The starting design was a 119-residue nanobody (VHH) set against a ReIE-like toxin.

Target sequence: MKFELNITPGAKKGIAKIRKSGDRGKLKQVEKALTQLAEDPAYPSLHTHRMKPEPRFNNRDDLWISYVRIGPGGERILWSYGEQEGEVKVLDVEYVGRHID

Starting binder: EVQLVESGGGLVQAGGSLRLFCAASGFTLDDDNTAWLRQAPGKRREWVALIIEEDLTLYAKSVKDRFTISRDNAKNTVSLQMNSLKPEDTAIYFCAKRLYSSDGSTISWGQGTQVTVSS

Every structure here was computed and every binding outcome inferred from it; nothing was measured. Numbering runs sequentially along each chain, not by an antibody scheme.

The binder's CDR2 loop rested I52, L56 and L58 on a largely hydrophobic patch that included target I7, I15, L27 and L34, while its E53 and D55 paired with target R19. CDR1 met target I7 and K12, CDR3 reached target N6, I7, P9 and E85, and the framework lay against target E4, E87 and V88.

## Step 1: E54T

E54T is best thought of as a neutral swap for predicted binding. The CDR2 glutamate had only grazed target R19, and threonine found no steady partner, so little seemed at stake. The starting design remained the current lead.

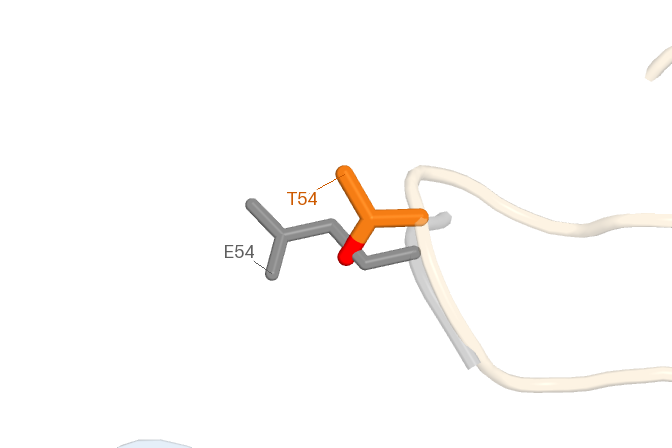
E54T, with the old side chain gray and the new one orange; target residues, otherwise blue, were too distant to draw. Throughout, dashed lines are the polar contacts of just the one model drawn; only those that persist from model to model count as bonds in the text.

## Step 2: D32G

The D32G variant was predicted to bind better and became the current lead. This CDR1 swap gave up a salt bridge to target K12 for marginal contact, so the contacts did not explain the gain. Glycine may have let the loop settle more comfortably.

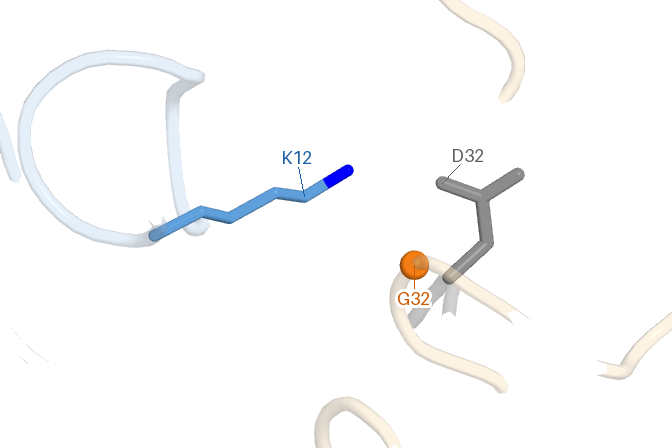
D32G beside target K12.

## Step 3: G32S

In the modelled complex, G32S reduced affinity. Serine, like glycine, only brushed target K12. Binder D31 gained a backbone hydrogen bond to that lysine, and binder I107 and W109 met target E4 and V88 respectively, yet the added contacts brought no net benefit.

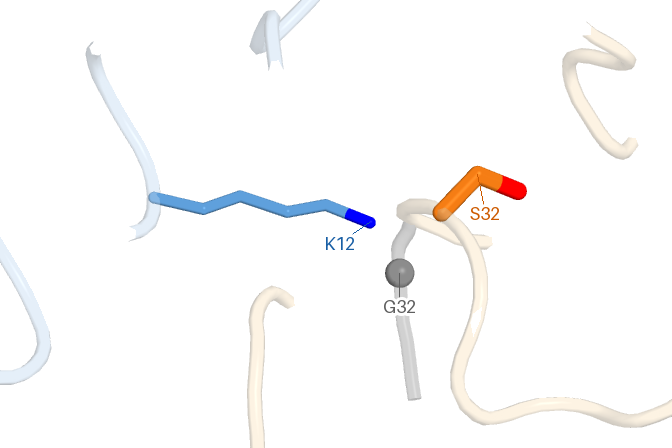
G32S beside target K12.

## Step 4: G32P

G32P led to a predicted affinity loss. Proline also made little contact with target K12, and binder L56 lost its hold on target I15. With aspartate, serine and proline all behind glycine, the position seemed to favor backbone freedom or the absence of a side chain.

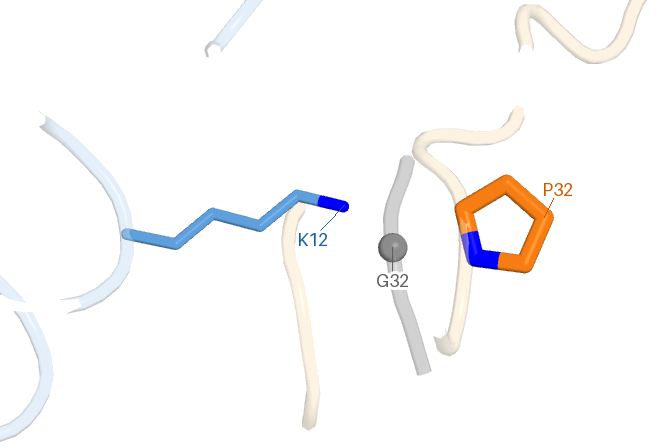
G32P beside target K12.

## Step 5: I52W

I52W amounted to a large downgrade in predicted binding. The CDR2 isoleucine had nestled against target I7, whereas the tryptophan variant could not be placed with confidence. The bulky indole was probably more than this hydrophobic site could accommodate.

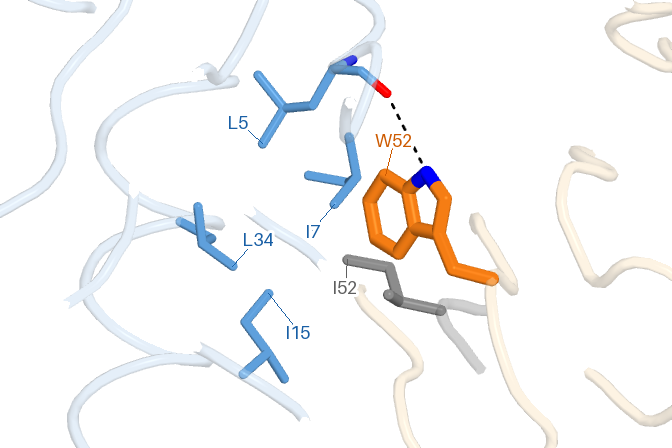
I52W among target L5, I7, I15 and L34.

## Step 6: I107Y

The I107Y variant was expected to bind worse. Tyrosine kept this CDR3 position's contact with target E85 and added packing and a hydrogen bond to target E4. Elsewhere, binder D31 gained a backbone hydrogen bond to target K12, while binder W47 left target A38. Fitting the ring may have shifted the binder unfavorably.

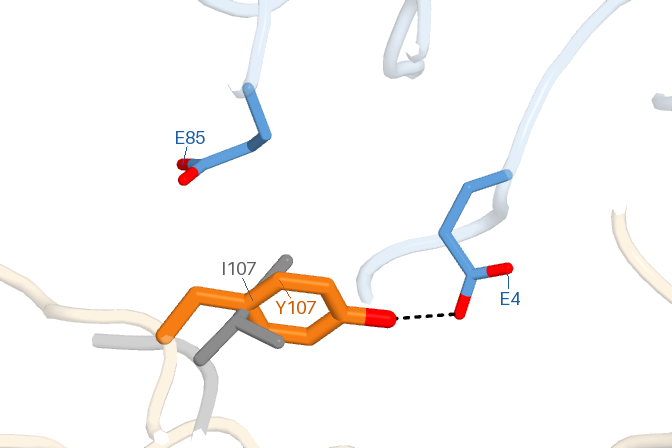
I107Y with target E4 and E85.

## Step 7: T106S

For the binder on its target, T106S was computed to be affinity-neutral and was not kept. The CDR3 threonine had no steady contact and serine merely skimmed target E85, suggesting that the lost methyl group mattered little.

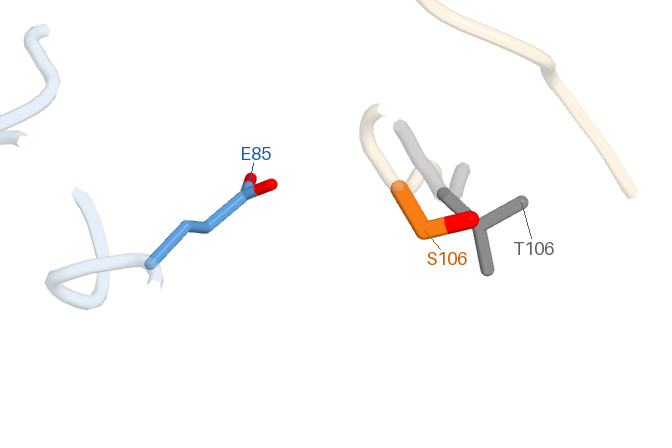
T106S near target E85.

## Step 8: N33Y

N33Y brought a large loss of predicted affinity. The CDR1 asparagine had sat against I7 in a target strand, and with tyrosine no reliable binding arrangement emerged. An aromatic ring may have been too large for so close an approach.

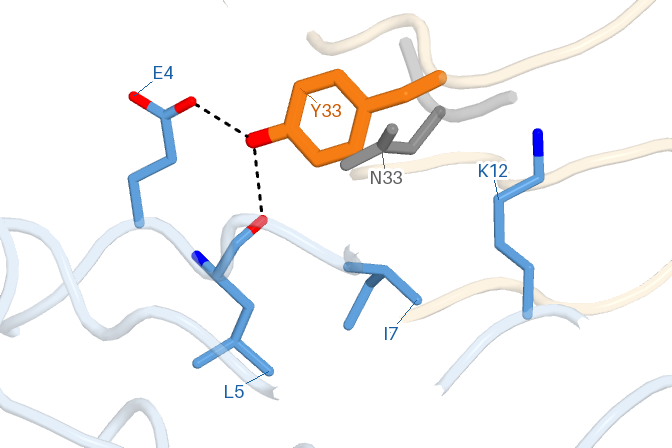
N33Y with target E4, L5, I7 and K12.

## Step 9: L56I

L56I counted as a downgrade to modelled binding. In CDR2, isoleucine retained leucine's contacts with target I15 and L27 and added target E31. Binder I107 gained a backbone hydrogen bond to target E85 and binder W109 met target V88, but binder W47 parted from target A38. Branching nearer the backbone may have suited this helical surface less well.

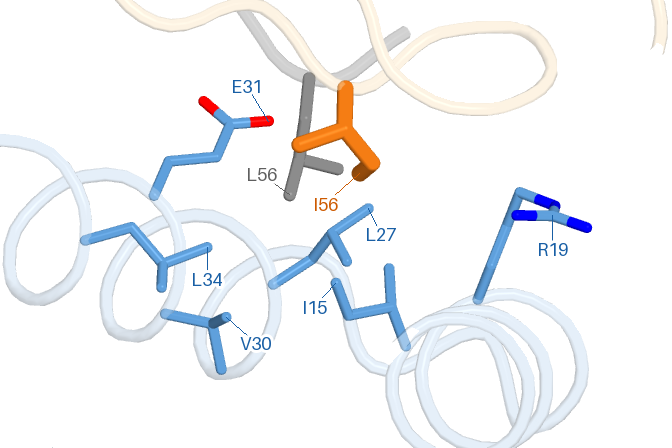
L56I among target residues including I15, L27 and E31.

## Step 10: Y59I

The Y59I variant bound better in the prediction, and the swap joined D32G in the current lead. The CDR2 tyrosine had lightly touched target T35 and E39; isoleucine did the same and also grazed target M1. Such faint contacts left the improvement unexplained.

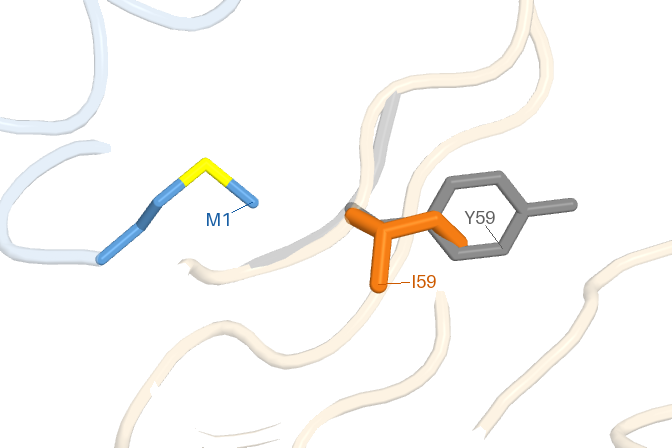
Y59I near target M1.

## Step 11: D55T

Within the complex, D55T was predicted to lower affinity. The CDR2 aspartate had formed a salt bridge with target R19, whereas neutral threonine only skirted target R19, L27 and E31. Losing that charge pair was the likeliest cost. Binder N33 also lost a hydrogen bond to the target L5 backbone, and binder R44 neared the like-charged target K89. New packing of binder R44 against target E87 and binder I52 against target I15 did not compensate.

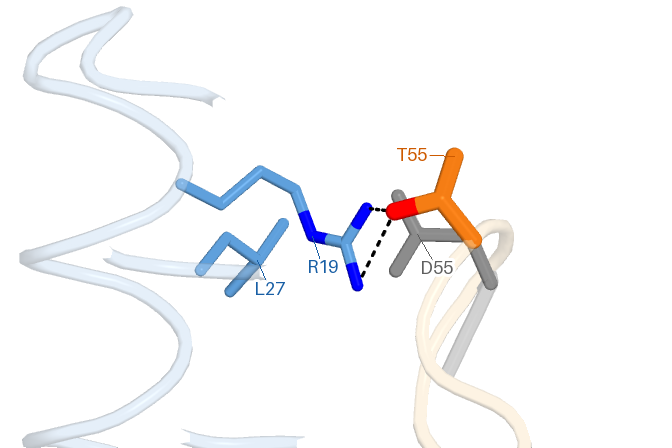
D55T with target R19 and L27.

## Step 12: T106S

T106S, now tried alongside Y59I, gave predicted affinity parity. Both small hydroxyl side chains lay at the fringe of target E85, and the current lead kept threonine.

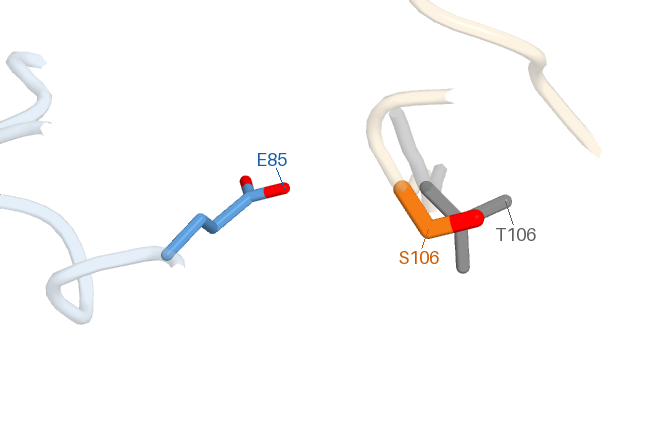
T106S beside target E85.

## Step 13: R98N

R98N was a downgrade to expected binding. The CDR3 arginine had formed salt bridges with target E4 and E85 while lying against target N6 and hydrogen bonding to it. Shorter, uncharged asparagine reached only target E4, through packing and a hydrogen bond, and binder Y100 lost its hydrogen bond to target N6. A new salt bridge from binder D55 to target R24 apparently could not make up for arginine's reach and charge.

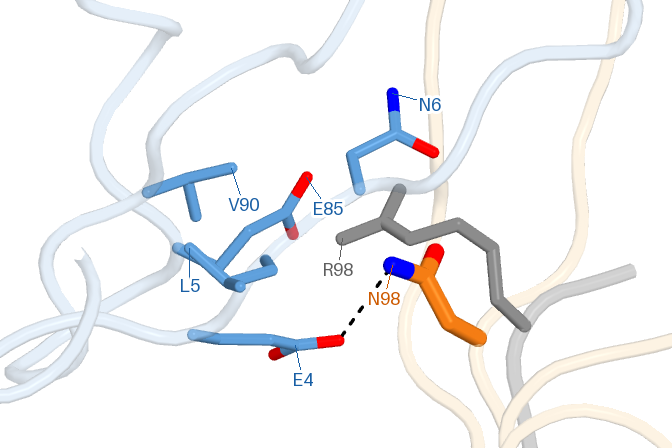
R98N with target residues including E4, N6 and E85.

## Step 14: L58M

The L58M variant was computed to bind worse. The CDR2 leucine had pressed against target L34 and T35; methionine kept the first but traded the second for target L5. Its flexible, unbranched chain may have fitted the helix less snugly.

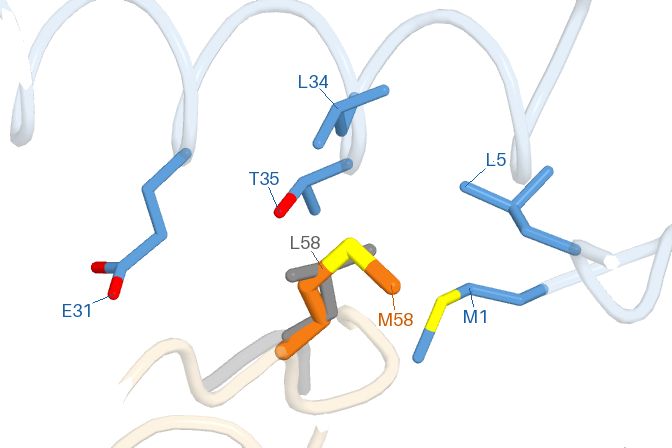
L58M among target residues including L5, L34 and T35.

## Step 15: L58Y

For the modelled complex, L58Y was a strongly affinity-reducing change. Leucine's seat on target L34 and T35 gave way to no trustworthy placement. Taken with methionine, this suggested a site sensitive to shape, with little room for a polar aromatic ring.

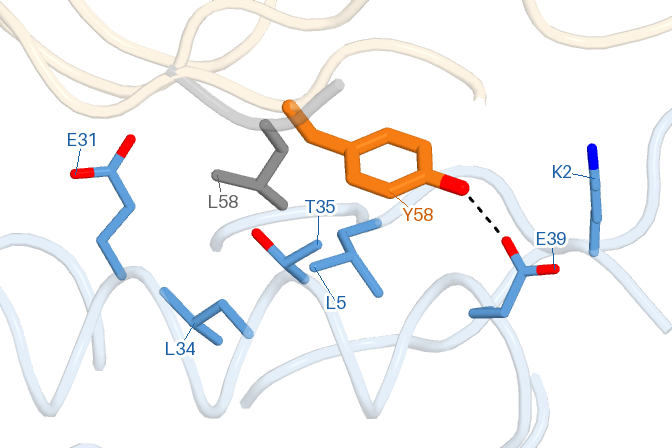
L58Y among target residues including L5, E31, L34 and T35.

## Step 16: T34M

T34M yielded a predicted affinity gain and entered the current lead. Neither side chain at this CDR1 position steadily touched the target. However, binder L50 gained contacts with target M1 and E4, and binder E53 with target I15. Methionine may have acted indirectly, by adjusting the packing within the nanobody.

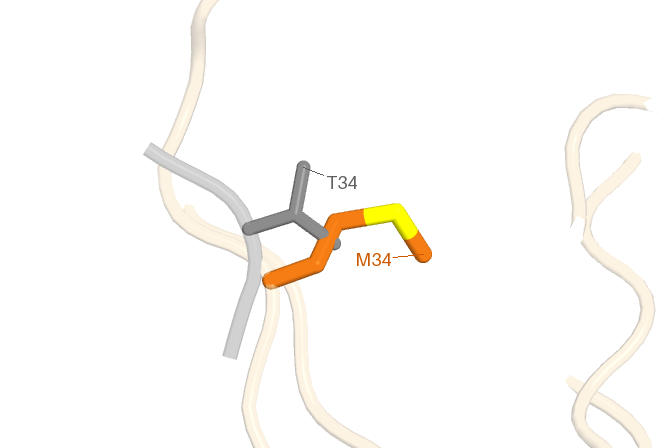
T34M, with no target residue near enough to draw.

## The resulting design and its lessons

The best design overall was D32G/T34M/Y59I. It was predicted to bind far better than the start, with a confidently modelled interface.

Final binder: EVQLVESGGGLVQAGGSLRLFCAASGFTLDDGNMAWLRQAPGKRREWVALIIEEDLTLIAKSVKDRFTISRDNAKNTVSLQMNSLKPEDTAIYFCAKRLYSSDGSTISWGQGTQVTVSS

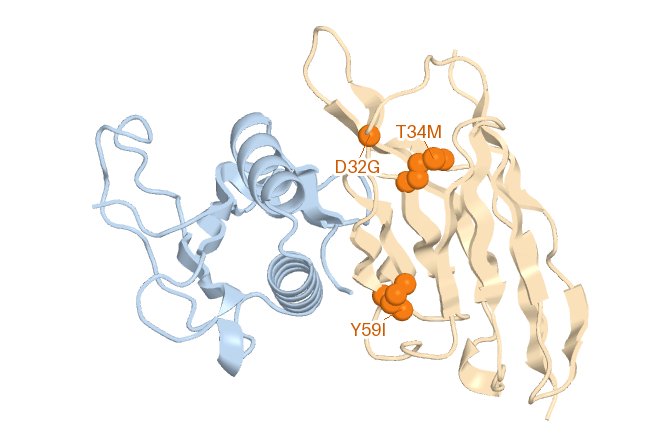
The whole final complex, with the target pale blue, the binder pale orange and the side chains that differ from the start as orange spheres.

The predictions favored compact aliphatic side chains on the target's hydrophobic patch: binder I52 against target I7, binder L56 against target I15 and L27, and binder L58 against target M1, L5, L34 and T35. Around these they favored complementary charges, with an acid at binder position 55 facing target R19 and a long, basic side chain at 98 spanning target E4 and E85. Small, polar binder N33 hydrogen bonded to target E4 and the target L5 backbone. Framework W47, never varied, covered the target's N-terminus and V88.

The predictions disfavored large aromatics at binder positions 33, 52 and 58 most strongly. They also went against reshaping either leucine, removing the charge at 55 or 98, and placing tyrosine at 107, while the swaps at 54 and 106 made little difference. What they rewarded was leaving the central contacts intact and adjusting their surroundings, with glycine at 32, methionine at 34 and isoleucine at 59, none of which firmly touched the target.